Our target is a protein from the fungus Mucor that contains a CSN8/PSMD8/EIF3K domain, and the sequence we work with may be just one domain of it. The site is mostly helical. One stretch offers hydrophobic and small polar side chains, another carries lysines and serines, and a loop glutamate sits at the edge.

Here is the target: MQKRVKFKSFAYMATEFSVKDYTSANVYYTTLNIVFECCYNENLIKATQRITCLDTNTHEYRFVKQLTKAISSENSLLFFQLYHHNPYPAFRSVMDHYTDRIRIQAIARMRKAYLSASISWVGKWLDITHDNNAVLSELNRLVKPSCIKNVDYERQLVYFSKR

The binder is a nanobody of 118 residues, and it starts as: QVQLVESGGGLVQAGGSLRLSCVVSGSISSNHLMGWYRQAPGKQRELVAAITSVGRASYVDSVKGRFTISKDNAKKTVYLQMNSLKPEDTADYFCNLLDFDVPDGNVWGQGTQVTVSS

The two are predicted to dock like this:
């Protein structure tokens, strides 16, 4: 289980910085504020407002633009790519608050697209590799039992309910 | 390459209505956000409303219930219907496109002035 970092007071302070100050320290706190709006507050509109005021020549700008894309398109693969290749530990800590939401969205999309999927394929979209039991445990935690029709343990398949 | 042209601003009495239009020229991706921003004299530009490529709208609290953002994909046009206008809504209104799939995908229009008289 990943360690949860208490970051509310740090991330809250980051929201107090002006988006028009473009020094390197200010860029860090401004982009941290954007990550906070995307993932903790789930406020895509405010995150977008702050992105449009940033200098487009920074690595941090490119990261938060891609994060906003992942969230607005409900793209769990992109979200977890950014999660694992995060430029700063504080950004990952804030993103931890969104992992359940993006996983639920991914499961909902798989249910619409497939009658069944391999457990390992489901794991790829949930960022749970090489542990099919962990994938099943996470499915049971994140969605109602009625969302899963059954599990074929011999074939390692999940069958989705078509509701 | 992508350009945004706003229209529909003007002078209106408090309680009146205006409809702003933003016509997009050029090619845009399926992964974008469009929004209306405003800037009053001496103040920072602020977001008013945003709409995703699939039509999901969001608003700041000060305009909820009074303003409606919508889009017409066939005309490549985004609208802001502004009802129950207040003098506090007086500002330059700007259209913005944030295209997530291109490096320079943050595009602004030239703006259209809205003046609400008491």
């Amino acid at each position: 289980m990943q360690k949860r970092v208490k970051f509310k007071s740090f991330a809250y302070m980051a929201t107090e910085f002006s988006v028009k100050d473009y020094t390197s320290a200010n860029v860090y706190y401004t982009t941290l504020n954007i990550v906070f709006e995307c993932c903790y507050n789930e406020n895509l509109i405010k995150a977008t407002q702050r992105i449009t005021c940033l200098d487009t020549n920074t690595h941090e700008y490119r990261f938060v633009k891609q994060l906003t894309k992942a969230i607005s398109s409900e793209n769990s693969l992109l979200f977890f790519q950014l999660y694992h290749h995060n430029p700063y530990p504080a950004f990952r800590s804030v993103m931890d608050h969104y992992t359940d939401r993006i996983r639920i969205q991914a499961i909902a999309r798989m249910r619409k697209a497939y009658l069944s999927a391999s457990i390992s394929w489901v794991g790829k979209w949930l960022d749970i590799t090489h542990d099919n039991n962990a994938v099943l445990s996470e499915l049971n935690r994140l969605v109602k039992p009625s969302c899963i029709k059954n599990v074929d343990y011999e074939r390692q398949l999940v069958y989705f309910s078509k509701r | 390459q992508v350009q945004l042209v706003e229209s529909g601003g003007g002078l209106v009495q408090a309680g009146g209505s205006l409809r702003l239009s933003c016509v997009v020229s050029g090619s845009i991706s399926s992964n974008h956000l469009m929004g209306w921003y405003r800037q009053a004299p001496g103040k920072q530009r602020e977001l008013v409303a945003a709409i995703t490529s699939v039509g999901r709208a969001s608003y700041v609290d000060s305009v909820k219930g009074r303003f409606t953002i919508s889009k017409d994909n066939a005309k490549k046009t985004v609208y802001l219907q502004m009802n129950s206008l207040k003098p506090e809504d007086t500002a330059d209104y700007f259209c913005n496109l944030l295209d997530f799939d291109v490096p320079d995908g943050n595009v602004w229009g030239q703006g259209t002035q809205v003046t609400v008289s008491s």

Residues are numbered sequentially along each chain, without an antibody numbering scheme. Every structure and every change in binding you will meet here is computed, not measured.

In the starting model, the binder's L47, A50 and S58 gather around the target's I45, while its Y37, N106 and W108 meet the target's T52. CDR3 lays L98 against the target's I51, rests F100 across K65, T68 and K69, and pairs D101 with K69 in a salt bridge. Each mutant is built on the best design so far and compared with it.

We begin in the binder's CDR1, with a flag on S30R: it is predicted to leave affinity about where it was. Neither the serine nor the arginine keeps a steady contact with the target, so the added charge seems to have no partner. We stay with the starting design.

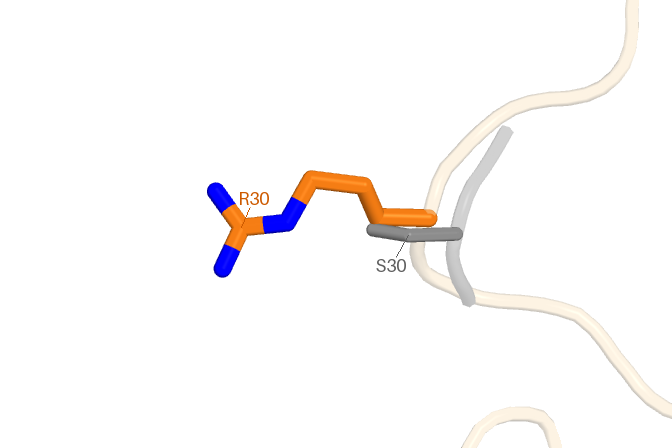
The binder's S30R replacement, with the old side chain gray and the new one orange; target residues are blue in these close-ups, but none is near enough to be drawn here. Here and below, any dashes link polar atoms that lie close in one sampled model; the text goes by what most predictions agree on, which may be fewer bonds.

Here's the takeaway for G105M: predicted binding deteriorates. This CDR3 glycine only grazes the target's K65, and with methionine the nanobody can no longer be placed with confidence. Glycine allows tight turns and takes up little room, so the loop may need one or both of those properties. We keep the glycine.

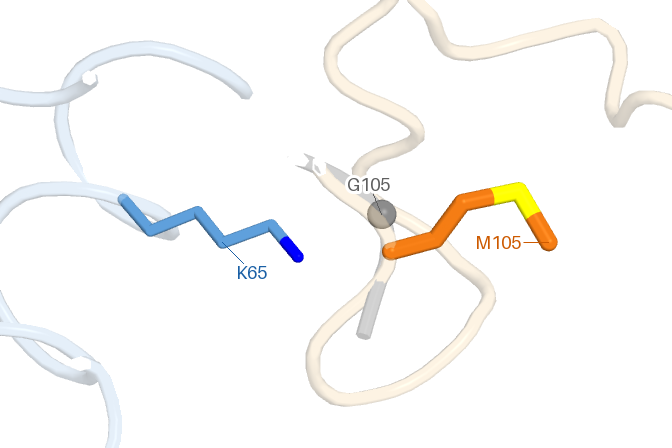
The binder's G105M replacement beside the target's K65.

Applied to the best design so far, Y59A is expected to disfavor binding. The tyrosine, in CDR2, just brushes the target's I45, yet the alanine mutant has no reliable binding position. So light a contact hardly explains the loss, and I would infer that the ring helps support the nanobody's own structure. Tyrosine stays.

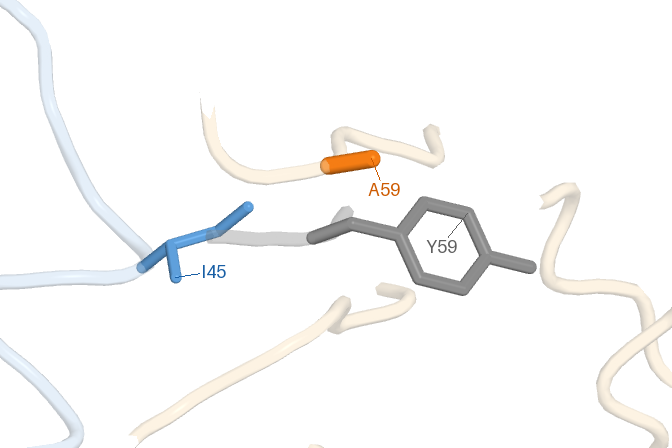
The binder's Y59A replacement beside the target's I45.

The effect of L33Q on modelled binding is about neutral. The CDR1 leucine lies against the target's T48, and glutamine keeps that contact while adding a hydrogen bond to it. Why no gain? A polar group must give up water to make such a bond, and the two effects may cancel. We do not carry it forward.

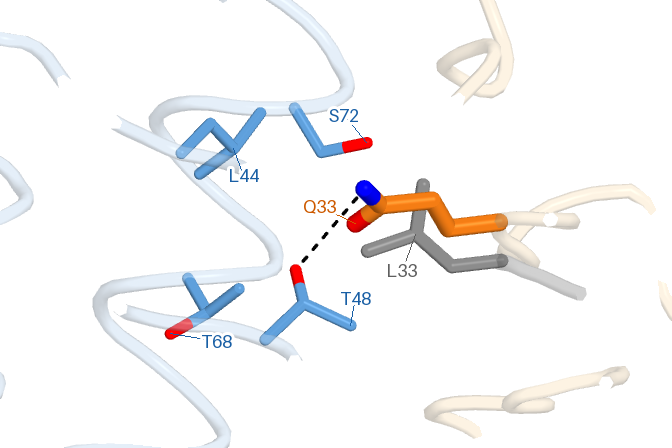
The binder's L33Q replacement with the target's L44, T48, T68 and S72.

Next, a flag on Y59F: little change in predicted affinity. Phenylalanine skims the target's I45 just as tyrosine does. Put this beside the alanine result, and it suggests that the ring matters at this position while the hydroxyl is dispensable. With nothing gained, we keep the tyrosine.

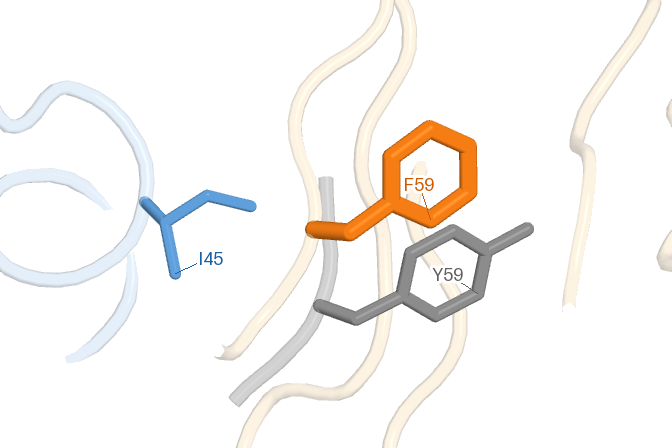
The binder's Y59F replacement beside the target's I45.

For F100W, the takeaway is that computed binding weakens. The CDR3 phenylalanine sits across the target's K65, T68 and K69, where the long carbon stems of the lysines make a good surface for a ring. With tryptophan, the arrangement of the complex becomes uncertain. The larger ring system probably does not fit that space, and we retain F100.

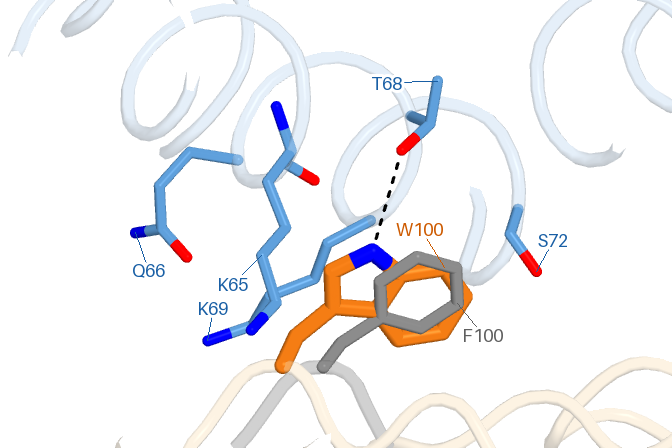
The binder's F100W replacement with the target's K65, Q66, T68, K69 and S72.

Made in the best design so far, P103K is predicted to work against binding. The proline, also in CDR3, makes only glancing contact with the target's K65, and the lysine mutant yields no dependable model of the complex. One plausible reason is that we have brought a positive charge toward the target's R62 and K65, which are positive themselves. We set it aside.

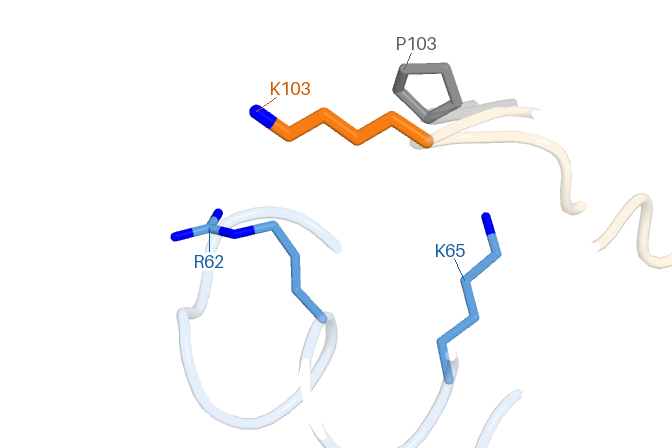
The binder's P103K replacement, laid onto the earlier design's pose, with the target's R62 and K65.

The predicted effect of N96D on binding is strongly negative. This asparagine, at the base of CDR3, has only a faint contact with the target's T52, and with aspartate we lose any trustworthy placement. The two side chains have nearly the same shape, so I suspect the new charge, or the loss of a hydrogen bond donor, is poorly tolerated there. Asparagine remains.

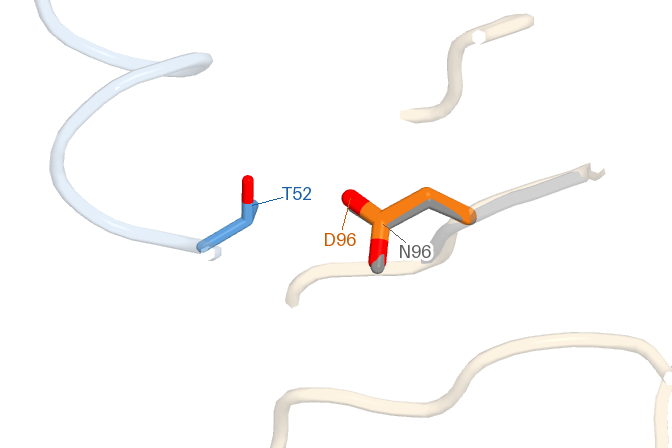
The binder's N96D replacement, laid onto the earlier design's pose, with the target's T52.

Now a flag on L98V: a predicted loss of affinity. The CDR3 leucine nestles against the target's I51, and the valine mutant does not settle convincingly on the target. Valine is still hydrophobic, but it is shorter and branches closer to the backbone, so it may fail to reach I51. We leave the leucine in place.

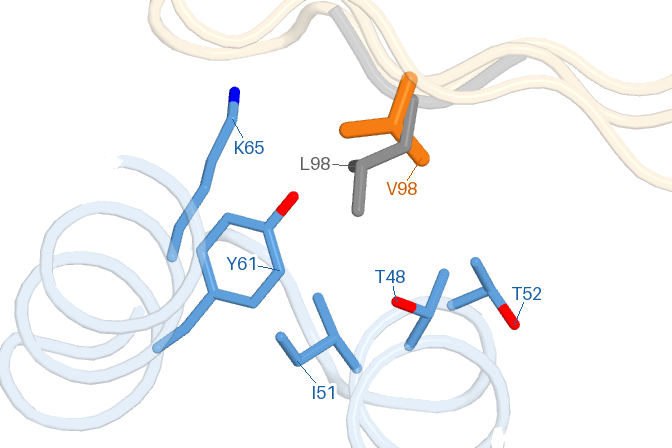
The binder's L98V replacement, laid onto the earlier design's pose, with the target's T48, I51, T52, Y61 and K65.

Here's the takeaway for L33W: predicted binding improves. Where leucine meets only the target's T48, tryptophan also reaches L44 and S72, bridging the two helical stretches. Elsewhere, the binder's L98 gains contact with the target's K65, and F100 gains a backbone hydrogen bond to Q66. Covering more of this patch seems to seat the nanobody better, and this mutant becomes the best design so far.

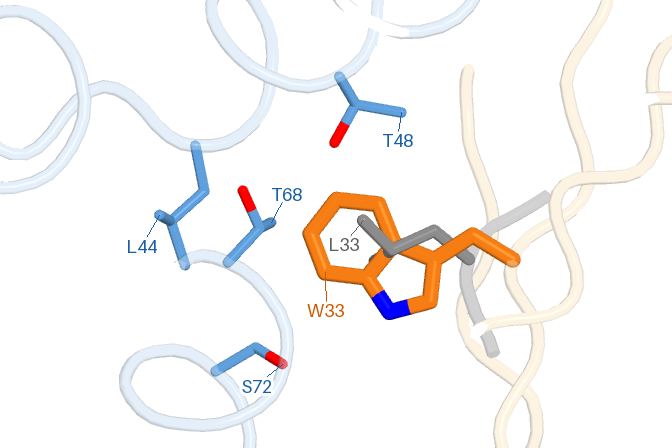
The binder's L33W replacement with the target's L44, T48, T68 and S72.

Applied to that design, P103T is expected to favor binding. Here the proline lightly brushes the target's T56, Y61, R62 and K65. Threonine makes a backbone hydrogen bond to K65, and the binder's neighboring D104 gains one to the target's Y61. Removing the proline ring may let the loop adjust. Lysine removed it too, though on an earlier background, so being small and uncharged probably matters as well. We carry T103 forward with W33.

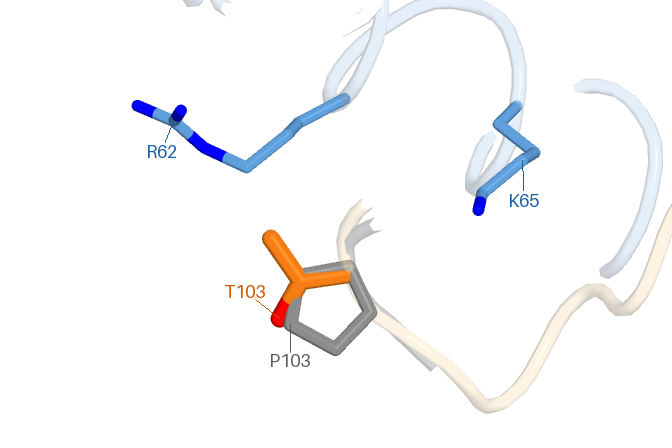
The binder's P103T replacement with the target's R62 and K65.

The effect of S30R on computed binding, tried again on this new background, is essentially neutral. As before, neither side chain has a lasting contact with the target. The replacements we have adopted have apparently not brought this position into play, so serine stays.

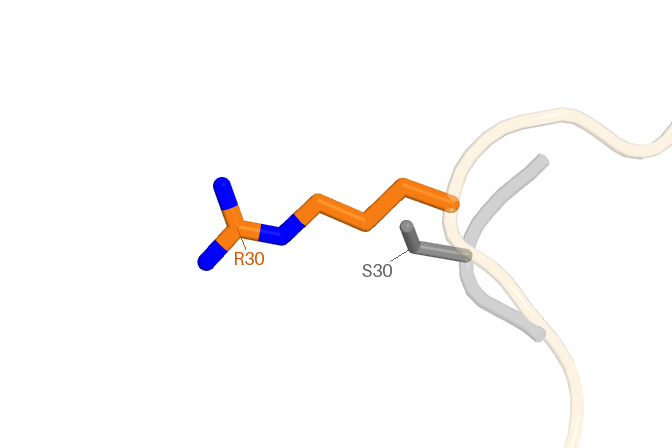
The binder's S30R replacement, with no target residue close enough to be drawn.

Then a flag on S58N: affinity is predicted to fall. Both serine and asparagine rest against the target's I45 from CDR2, so the contacts alone do not explain the difference. Perhaps a larger polar amide is an awkward neighbor for a hydrophobic side chain. We hold on to the serine.

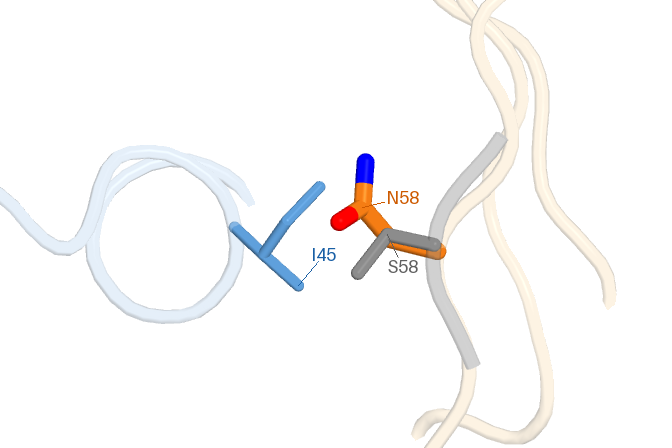
The binder's S58N replacement beside the target's I45.

For W33L, which restores the original residue, the takeaway is that modelled binding deteriorates sharply. Tryptophan now spans the target's L44, I45, T48 and S72, and leucine keeps only T48. The binder's N31 gains contact with the target's K69, but L98 loses its contact with K65, T103 its backbone hydrogen bond to K65, and D104 its contact with T56. Position 33 thus appears to influence how CDR3 sits as well. Tryptophan stays.

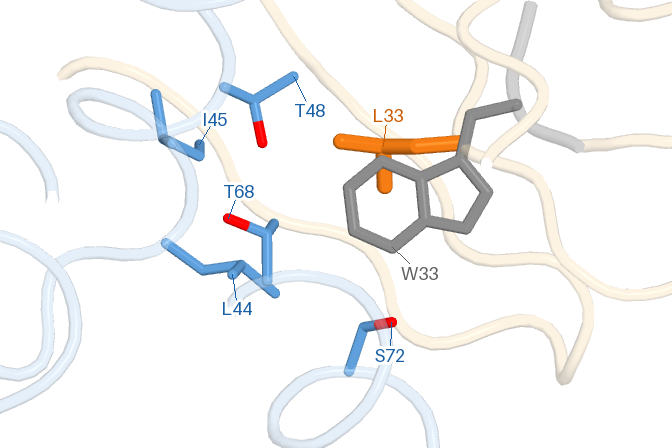
The binder's W33L replacement with the target's L44, I45, T48, T68 and S72.

Introduced into the best design so far, W33I is predicted to favor binding. Isoleucine gives up the target's I45 but keeps L44, T48 and S72, and the nanobody shifts on the surface. The binder's N31 now meets the target's K69 and hydrogen bonds to S73, and L47 picks up T48. In exchange, L98 leaves K65, and the backbone hydrogen bonds from D99 to K65 and from F100 to Q66 are lost.

Notice that isoleucine and leucine are the same size, so bulk alone cannot be the explanation. What tryptophan and isoleucine share, and leucine and glutamine lack, is contact with L44 and S72, which I take to be the useful feature. We move on with I33 and T103.

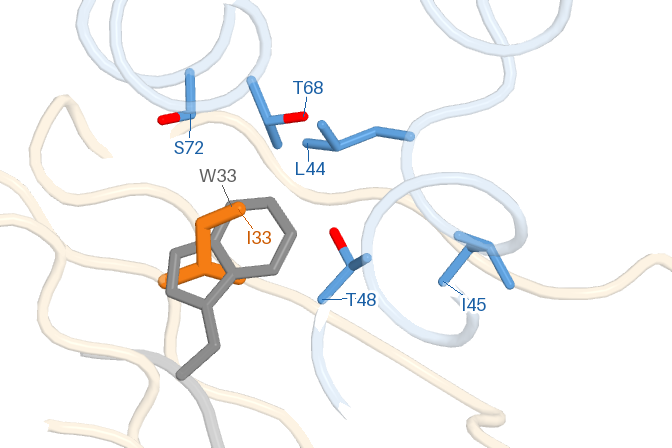
The binder's W33I replacement with the target's L44, I45, T48, T68 and S72.

The effect of H32Y and V54I, made together, on predicted binding is positive. In CDR1, neither histidine nor tyrosine holds a steady contact with the target. In CDR2, isoleucine lies against the target's S73 and E74, as valine did, and the binder's N31 loses its hydrogen bond to S73. These contacts do not account for the gain. Isoleucine might fill the space better, or tyrosine might steady its loop, but neither was tried alone, so we cannot assign the credit. Both are kept.

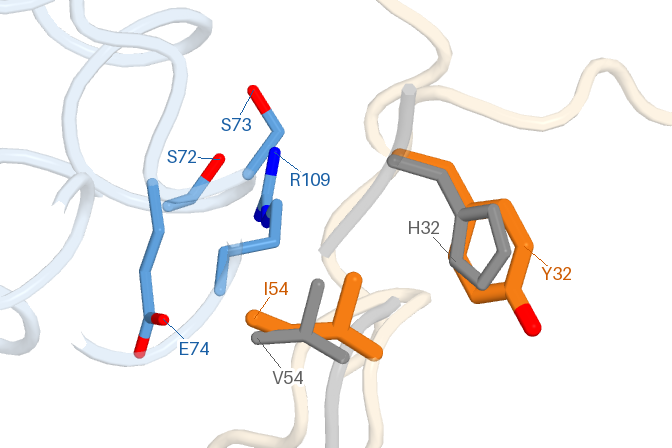
The binder's H32Y and V54I replacements with the target's S72, S73, E74 and R109.

That gives us the best design overall, with H32Y, L33I, V54I and P103T relative to the start. It is predicted to bind far better than the starting nanobody, and its interface is modelled with confidence.

Its sequence is: QVQLVESGGGLVQAGGSLRLSCVVSGSISSNYIMGWYRQAPGKQRELVAAITSIGRASYVDSVKGRFTISKDNAKKTVYLQMNSLKPEDTADYFCNLLDFDVTDGNVWGQGTQVTVSS

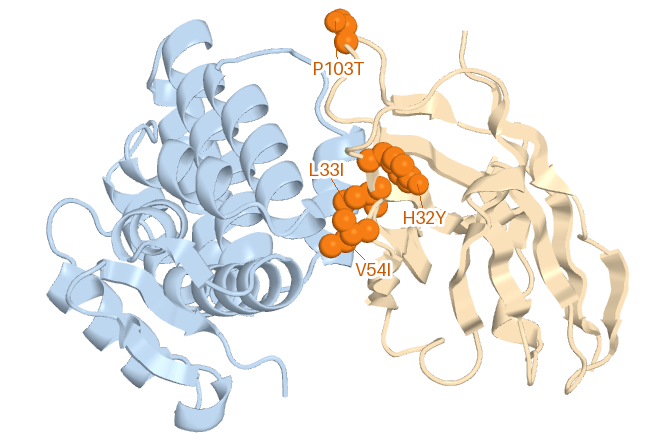
The whole final complex, with the target pale blue, the binder pale orange and the side chains that differ from the start as orange spheres.

So what does this target want from a binder? The predictions favor a hydrophobic side chain at binder position 33 that reaches the target's L44, T48 and S72, with isoleucine doing best among those tried. In CDR3, they favor leucine at 98 against the target's I51, phenylalanine at 100 across K65, T68 and K69, and a small, uncharged threonine at 103. Beside the target's I45, they favor a small serine at 58 and an aromatic ring at 59, and they prefer Y32 and I54 as a pair.

The final model also has contacts we never tested by replacement. The binder's D101 and R56 form salt bridges with the target's K69 and E74, Y37 and N106 hydrogen bond to the target's T52, and L47 covers I45, T48 and Q49.

As for what to avoid, the predictions disfavor aspartate at binder position 96, lysine at 103 and a return to leucine at 33. They also disfavor larger side chains at 58, 100 and 105, and smaller ones at 59 and 98, at least for the replacements we tried. Several of those positions hardly touch the target, so a light contact is no guarantee that a residue is free to change.